# Substitutions in a nanobody against a B12-binding domain-containing protein

The target was a B12-binding domain-containing protein from Desulfosporosinus, and the sequence used may represent just one of its domains.

Target sequence: MSNYYEEISQNVITGQLDRVTQLTQQAIDAGNDPVEIINQGLILGMSVVGARFKSGQMFVPEVLMSARSMTAGMDMVKPLILSEDIPS

The binder was a nanobody of 120 residues, with three loops (CDR1, CDR2 and CDR3) on a supporting framework.

Starting sequence: QVQLVETGGGLVQAGGSLRLSCAASGNISSIDFLGWFRQAPGKQRELVAAIVSFGITLYADSVKGRFTISRDNTKGSVYLQMNSLKPEDTAVYYCAADDSRTTPSAGLYWGRGTQVTVSS

Predicted starting complex, target first:
Amino acid sequence: MSNYYEEISQNVITGQLDRVTQLTQQAIDAGNDPVEIINQGLILGMSVVGARFKSGQMFVPEVLMSARSMTAGMDMVKPLILSEDIPS
Amino acid sequence: QVQLVETGGGLVQAGGSLRLSCAASGNISSIDFLGWFRQAPGKQRELVAAIVSFGITLYADSVKGRFTISRDNTKGSVYLQMNSLKPEDTAVYYCAADDSRTTPSAGLYWGRGTQVTVSS
């Protein structure tokens, strides 16, 4: 797996919005597949957040920052998918 | 600005089901987090279930497998289907939303709550 995906994931988990946007842009610029950036970076990070919330290791304020961070990255990548292919 | 109204609460016997609804008005397309909290008497408010952006769902462990959060794309409403209810689920249930992109410094927007009472 690319170093970008792990770093994106970790920064979603820690709620580092500016880092997520920076890393997401770098992954895009390096030619990574937008679908993989979403699935292996952004969504994967948020799935870890969900598990930690379930186990009581994260609380609502941290979950909100993680959600905001993931959304910021998604907003950068989603247009690339739509501009390449907009099936149905 | 988001306005939230909960409905669907009531009294139900243990093992029963209820479906809570949350009607959201305003610009809900920018919402990062939309979910259900509950507060039992004398306890802190806790998150029960949420939809974050792009359809990702979160559940508290105490309700996973019994509760399902969903969204009606045509009405802009959020639902909490509560099955196999237990007396421990008795609480006021609140709908809450985070709209950080419209009001970045604001906390959660809260509804007024709906009472759920599960008799043993």
């Amino acid at each position: 797996m690319s170093n970008y995906y792990e770093e994106i994931s970790q920064n979603v988990i820690t709620g580092q919005l500016d880092r997520v946007t920076q890393l997401t842009q770098q992954a895009i610029d390096a030619g990574n597949d937008p679908v993989e950036i979403i699935n292996q970076g952004l969504i994967l990070g948020m799935s870890v957040v969900g598990a930690r919330f379930k186990s009581g290791q994260m609380f609502v304020p941290e979950v909100l920052m993680s959600a905001r961070s993931m959304t910021a990255g998604m907003d950068m990548v989603k247009p690339l998918i739509l501009s390449e292919d907009i099936p149905s | 600005q988001v306005q939230l109204v909960e409905t669907g609460g009531g009294l139900v016997q243990a093992g029963g089901s209820l479906r809570l609804s949350c009607a959201a008005s305003g610009n809900i397309s920018s919402i990062d987090f939309l979910g259900w909290f509950r507060q039992a008497p004398g306890k802190q408010r806790e998150l029960v279930a949420a939809i974050v952006s792009f359809g990702i769902t979160l559940y508290a462990d105490s309700v996973k497998g019994r509760f399902t959060i969903s969204r009606d794309n045509t009405k802009g409403s959020v639902y909490l289907q509560m099955n196999s209810l237990k007396p421990e689920d008795t609480a006021v249930y609140y709908c809450a939303a985070d709209d950080s992109r419209t009001t970045p410094s604001a906390g959660l927007y809260w509804g007024r709550g709906t009472q759920v009472t599960v008799s043993s």

The site lay on the target's helices. It combined nonpolar residues such as M46, F53, V60, L64, M65, A67 and M74 with polar T71 and charged K54, R68, D75 and K78. Numbers here run sequentially along each chain and follow no antibody scheme.

All structures and binding effects below were computed, and however reasonable they look, none was measured. A script chose the substitutions and applied them to the running best. At first that was the starting nanobody, which could not be placed reliably on the target.

## D32->F, V52->A, R101->Q and L108->R

The first design combined D32->F in CDR1, V52->A in CDR2, and R101->Q and L108->R in CDR3, and it ranked worse than the start. Neither version had a trustworthy position on the target, so contacts could not explain the difference. The starting nanobody was kept.

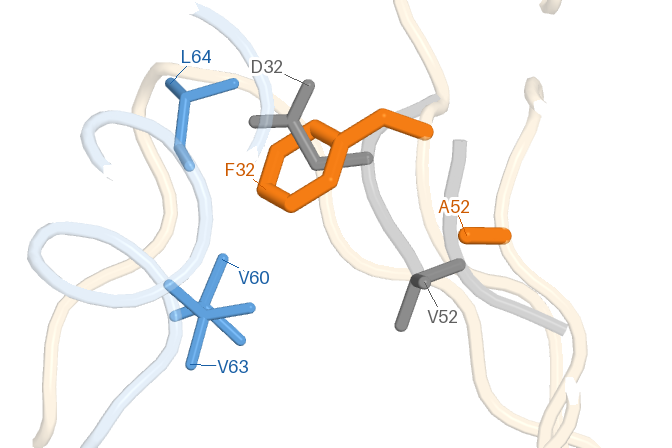
D32->F and V52->A near target V60, V63 and L64, with the old binder overlaid on the new pose, old side chains in gray, new ones in orange and target residues in blue. In every panel, a dashed line is a polar contact in that particular model; only those that persist from model to model count as bonds in the text.

## D32->I

With D32->I alone, the nanobody was predicted to bind far more tightly. It now adopted a defined pose, in which the CDR1 isoleucine rested against target A67, R68 and T71.

An aspartate might seem the natural neighbor for an arginine. But alanine, the methyl group of threonine and the stem of arginine together offer a largely nonpolar surface, which isoleucine could probably cover without the cost of stripping water from a charge. This design became the running best.

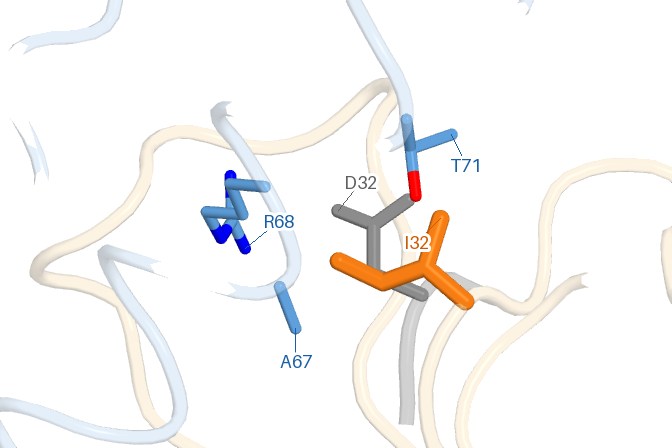
D32->I beside target A67, R68 and T71.

## D98->Y and D99->F

Turning two CDR3 aspartates into aromatics, D98->Y and D99->F, was predicted to be severely damaging. Binder D98 had touched target L64 and formed a salt bridge, a pairing of opposite charges, with target R68. D99 had no regular partner. Afterward the nanobody could no longer be placed with confidence. Losing negative charge near the arginine may have mattered, as may the added bulk, and both substitutions were dropped.

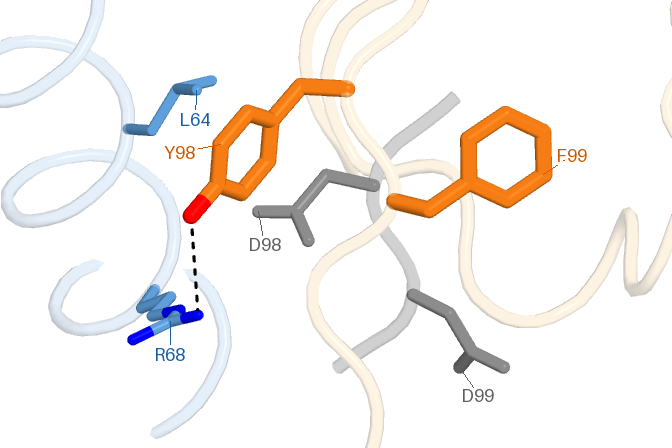
D98->Y and D99->F with target L64 and R68.

## S53->G and Y59->M

The CDR2 pair S53->G and Y59->M ranked worse and was discarded. Binder S53 had hydrogen-bonded to target T71, whereas glycine, lacking a hydroxyl, only grazed target M70. Binder Y59 had brushed target F53 and K54, and methionine kept only the faint contact with F53. The binder's F54 also came away from target K78. The missing hydrogen bond was a plausible cause, though this design did not isolate it.

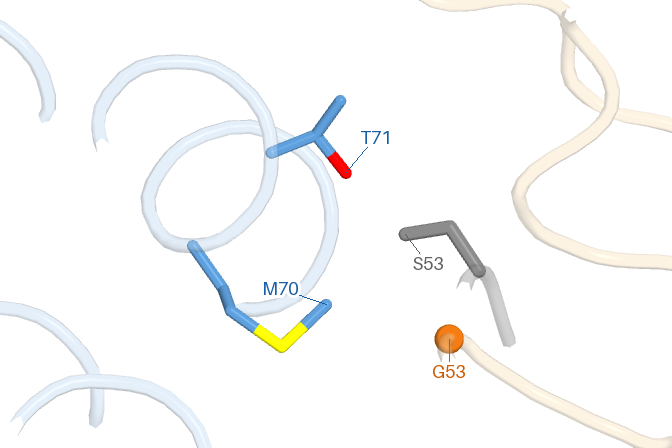
S53->G next to target M70 and T71.

## I56->V and S100->D

Together, I56->V in CDR2 and S100->D in CDR3 were predicted to stabilize the complex. Valine, one carbon smaller, lay against target M46 just as isoleucine had. The serine had lightly touched target R68, while the aspartate made no consistent contact. Extra negative charge near that arginine might have helped, but the contacts left the gain unexplained. Both substitutions were carried forward.

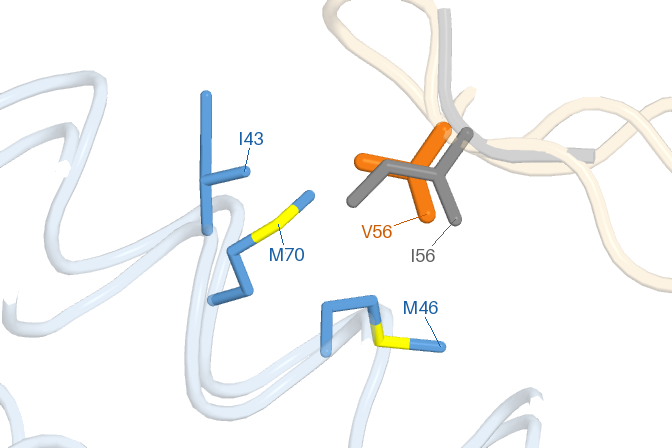
I56->V among target I43, M46 and M70.

## A106->I

The CDR3 substitution A106->I left the ranking about where it was. Neither alanine nor isoleucine made lasting contact with the target, so the larger nonpolar side chain apparently had nothing to cover in this version of the loop. The running best kept its alanine.

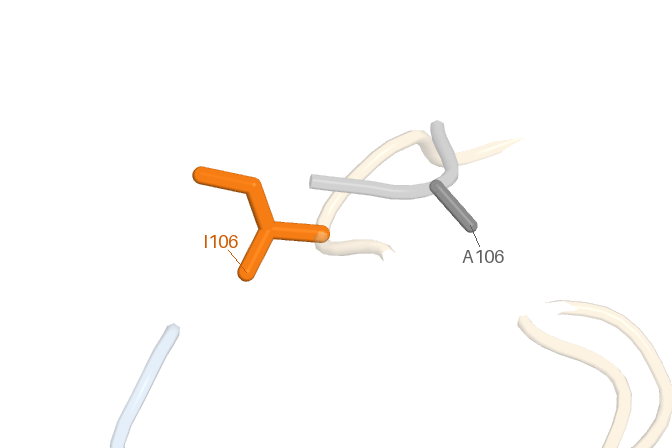
A106->I, with no target residue near enough to be drawn.

## S53->A, L58->M, T102->F and T103->I

A design carrying S53->A and L58->M in CDR2, plus T102->F and T103->I in CDR3, was predicted to bind far more weakly. In the running best, S53 hydrogen-bonded to target T71, L58 lay across target M46, G50 and F53, and both threonines skimmed target R68.

The new design had no dependable pose. It had given up three hydroxyl groups and reshaped a well-seated nonpolar side chain all at once, so the blame could not be assigned. None of the changes was kept.

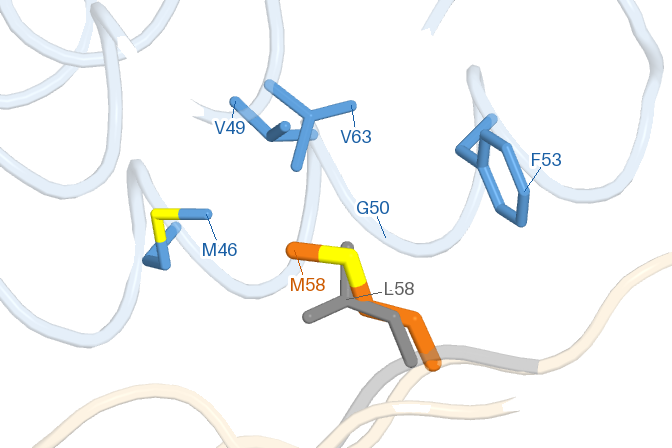
L58->M with target M46, V49, G50, F53 and V63.

## T103->S, P104->D, A106->I and G107->D

Rewriting CDR3 with T103->S, P104->D, A106->I and G107->D was predicted to be advantageous. Binder position 103 traded a glancing contact with target R68 for packing against M65, and I106 settled onto target L64 and M65. Binder D104, like the proline before it, had no steady partner, while D107 just reached target R68. That arginine also gained packing and a salt bridge from binder D100, and a backbone hydrogen bond with binder S105.

A106->I had made no contact on its own. Proline and glycine strongly influence backbone shape, so replacing them may have brought the isoleucine within reach of the target. All four substitutions entered the running best.

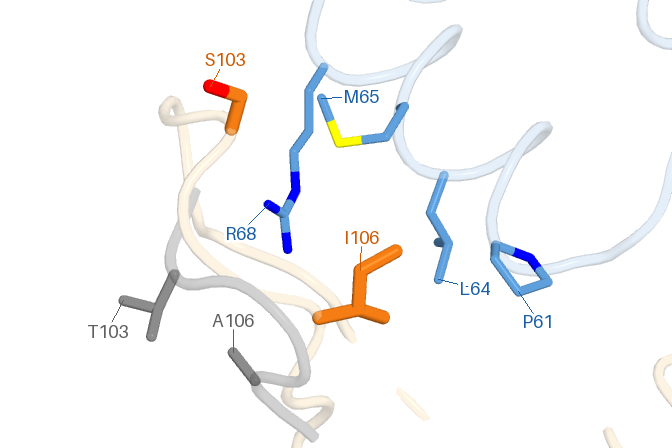
A106->I and T103->S alongside target P61, L64, M65 and R68.

## D100->E, R101->H, I106->V and D107->R

In the same loop, D100->E, R101->H, I106->V and D107->R were predicted to destabilize the complex. Glutamate kept the charge of D100 but none of its contacts with target R68, and histidine lost the salt bridge from binder R101 to target D75. Valine touched target P61 and L64 instead of L64 and M65.

The new R107 made no stable contact, and its positive charge may have been unwelcome near target R68. A backbone hydrogen bond to R68 also shifted from binder T102 to S103. No single cause could be separated out, and the set was dropped.

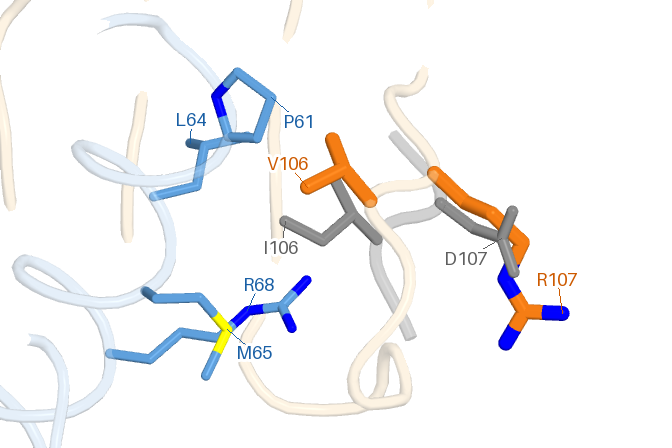
I106->V and D107->R near target P61, L64, M65 and R68.

## L34->M

L34->M in CDR1 was predicted to be tolerated, without any clear benefit. Neither side chain engaged the target consistently, and the two are similar in size and nonpolar character, which fitted the neutral result. Leucine stayed.

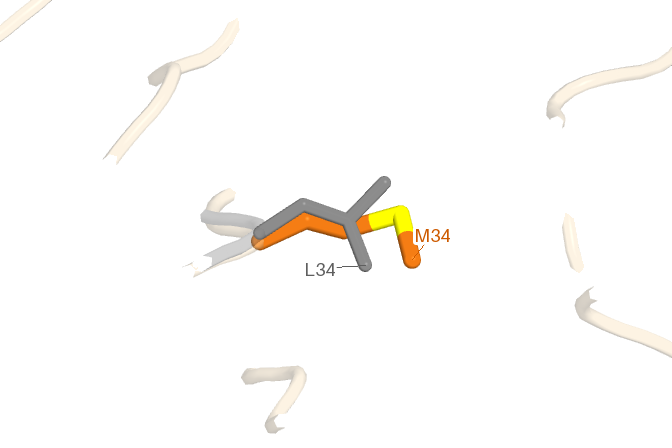
L34->M, with no target residue within drawing distance.

## I28->T and F54->G

The design with I28->T in CDR1 and F54->G in CDR2 ranked about level with the running best. Position 28 had no regular target contact in either form. The ring of binder F54 had leaned on target M74, K78 and S88, whereas glycine only brushed I43 and M74.

Binder L58 also lost its packing with target G50 and F53, as did binder A60 with F53, while binder V52 gained target M70. The contacts did not explain why these losses cost so little. Neither substitution was adopted.

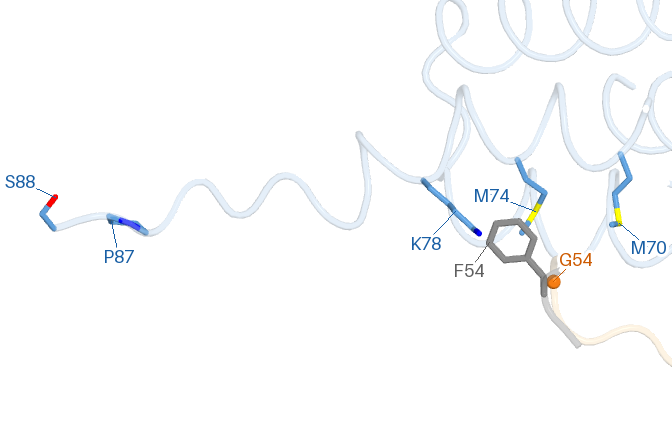
F54->G with target M70, M74, K78, P87 and S88.

## S53->V

On its own, S53->V in CDR2 ranked far worse. Valine still touched target T71, but its side chain could not form serine's hydrogen bond. Elsewhere, binder L58 slipped off target M46 and G50, and binder D100 lost its salt bridge to target R68.

Glycine and alanine at this position had also appeared in losing designs, though in company. The simplest reading was that this spot favored a small side chain with a hydroxyl, and that valine's branching may have further disturbed the fit. Serine was retained.

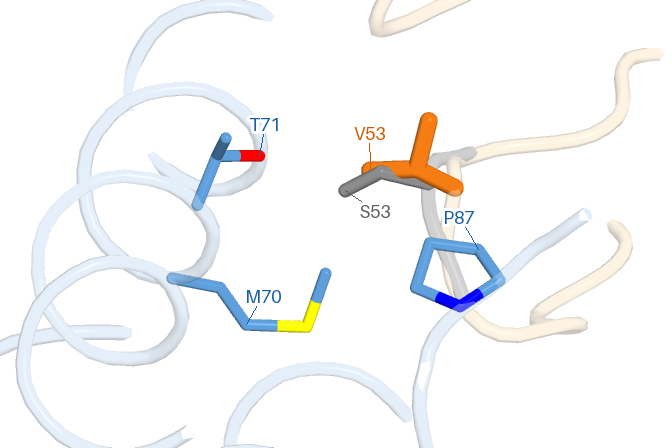
S53->V beside target M70, T71 and P87.

## F54->Y

Adding a hydroxyl to a CDR2 ring through F54->Y gave a design predicted to bind more tightly. Tyrosine preserved the packing against target M74 and K78, gave up that with S88, and formed a hydrogen bond to target D75. The new bond was the likely source of the gain, since tyrosine suits places where a nonpolar patch borders an acidic group. This design became the running best.

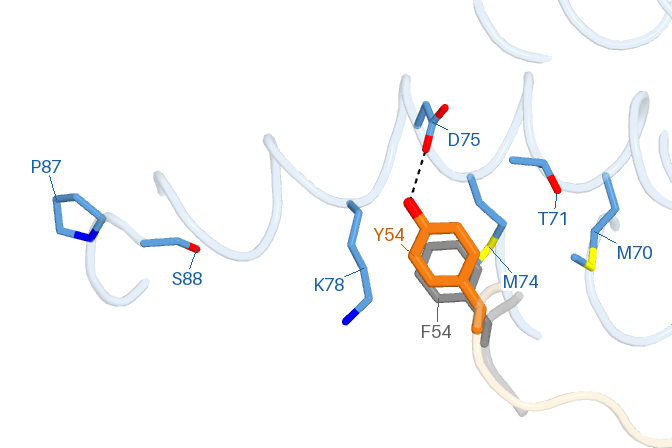
F54->Y among target residues including M74, D75, K78 and S88.

## Y59->R

The CDR2 substitution Y59->R was predicted to be damaging. Tyrosine had made only light contact with target F53 and K54, but arginine put a positive charge close to that positively charged lysine. Neighboring binder L58 also lost its hold on target M46 and G50. Repulsion may have pushed this edge of the interface apart, and the tyrosine was kept.

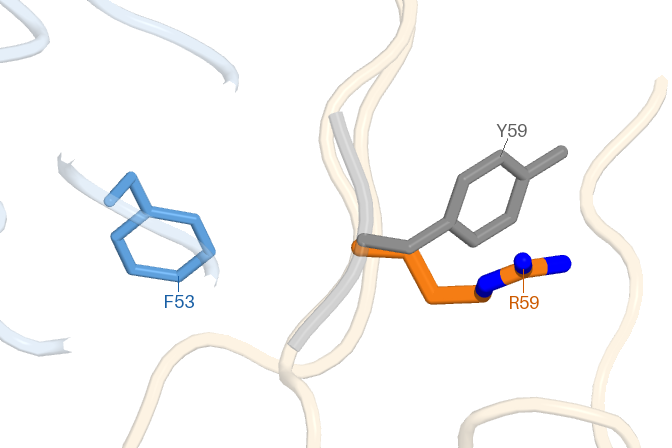
Y59->R near target F53.

## V52->I and D98->W

Predicted binding was essentially unchanged by V52->I in CDR2 together with D98->W in CDR3. Isoleucine extended valine's contact with target A67 to M46 and M70. Tryptophan replaced the salt bridge to target R68 with packing across L64, M65 and R68. Binder S53 and V56 gained packing on target T71 and M70, respectively.

In exchange, target R68 lost its salt bridge with binder D100 and its backbone hydrogen bonds with D100 and T102. Nonpolar gains seemed to offset polar losses, and the running best stood.

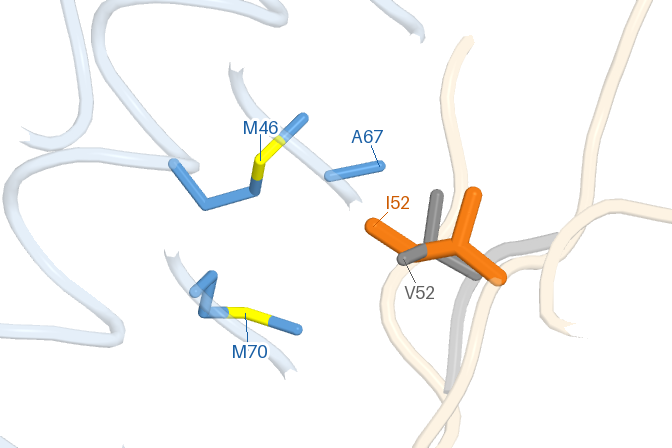
V52->I with target M46, A67 and M70.

## D100->S

Restoring the original CDR3 serine with D100->S was predicted to be tolerated, with no real change in rank. Serine still lay against target R68, but without the salt bridge or backbone hydrogen bond. Meanwhile binder S53 gained packing on target T71, and I106 on target P61. Either these compensated, or the salt bridge was worth little, as is common for charge pairs exposed to water. D100 remained.

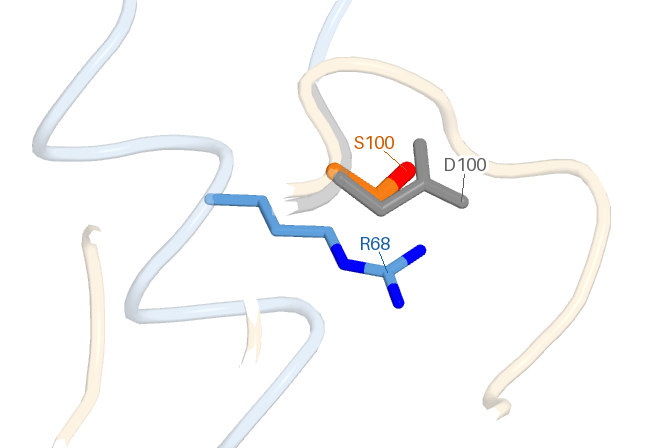
D100->S next to target R68.

## I32->L, L58->M, Y59->A and L108->V

Combining I32->L in CDR1, L58->M and Y59->A in CDR2, and L108->V in CDR3 was predicted to destabilize the complex greatly. Position 32 moved from target R68 and T71 to A67 and R68. Methionine at 58 kept target M46 but exchanged G50 and F53 for V49 and V63. Alanine at 59 grazed target G50 instead of F53 and K54, while position 108 stayed on target L64.

Packing was also lost between binder L47 and target V60, V56 and target M46, and A60 and target F53, although binder F37, V52 and S53 gained contacts. Such widespread changes suggested that the nanobody had shifted into a poorer fit. No one substitution could be blamed, and all were discarded.

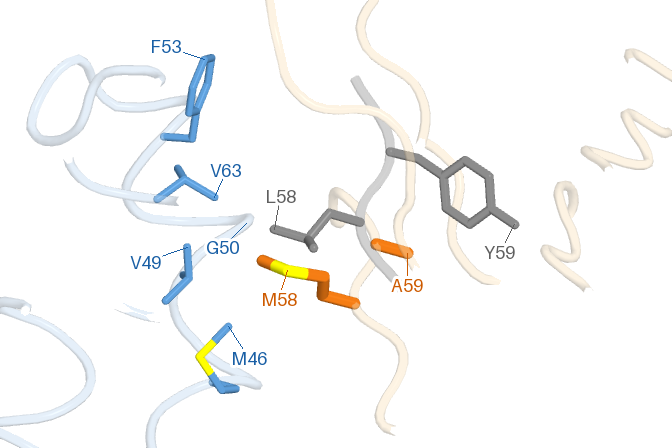
L58->M and Y59->A with target M46, V49, G50, F53 and V63.

## The final design and what this target wants

The overall best was the design produced by F54->Y, which ranked far better than the start and had a confidently predicted interface. It carried D32->I, F54->Y, I56->V, S100->D, T103->S, P104->D, A106->I and G107->D.

Final sequence: QVQLVETGGGLVQAGGSLRLSCAASGNISSIIFLGWFRQAPGKQRELVAAIVSYGVTLYADSVKGRFTISRDNTKGSVYLQMNSLKPEDTAVYYCAADDDRTSDSIDLYWGRGTQVTVSS

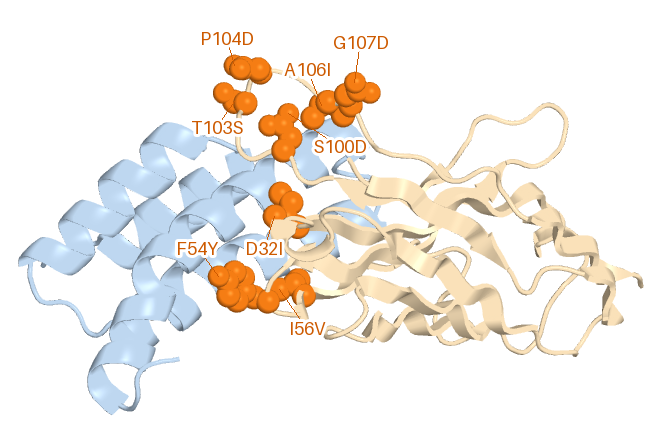
The whole final complex, with the target in pale blue, the binder in pale orange and side chains that differ from the start as orange spheres.

The predictions most clearly favored three binder residues, each supported by a single substitution: nonpolar isoleucine at 32 against target R68 and T71, small serine at 53 to hydrogen-bond with T71, and tyrosine at 54 to cover M74 and K78 while reaching D75.

Around them, the modelled interface used nonpolar side chains. Binder V52, V56 and L58 covered the patch formed by target A67, M46, G50 and F53, and framework F37, L47 and A60 met target V60 and F53. Binder F33, I106 and L108 gathered around target L64. Target R68 was held by acidic D98 and D100 and by backbone hydrogen bonds with CDR3, although individual salt bridges appeared replaceable.

The predictions argued against valine at binder position 53 and against a positive charge at 59, beside target K54. Less directly, because the changes came in groups, they also disfavored glycine or alanine at 53, methionine at 58, and replacing both aspartates at 98 and 99 with aromatic rings.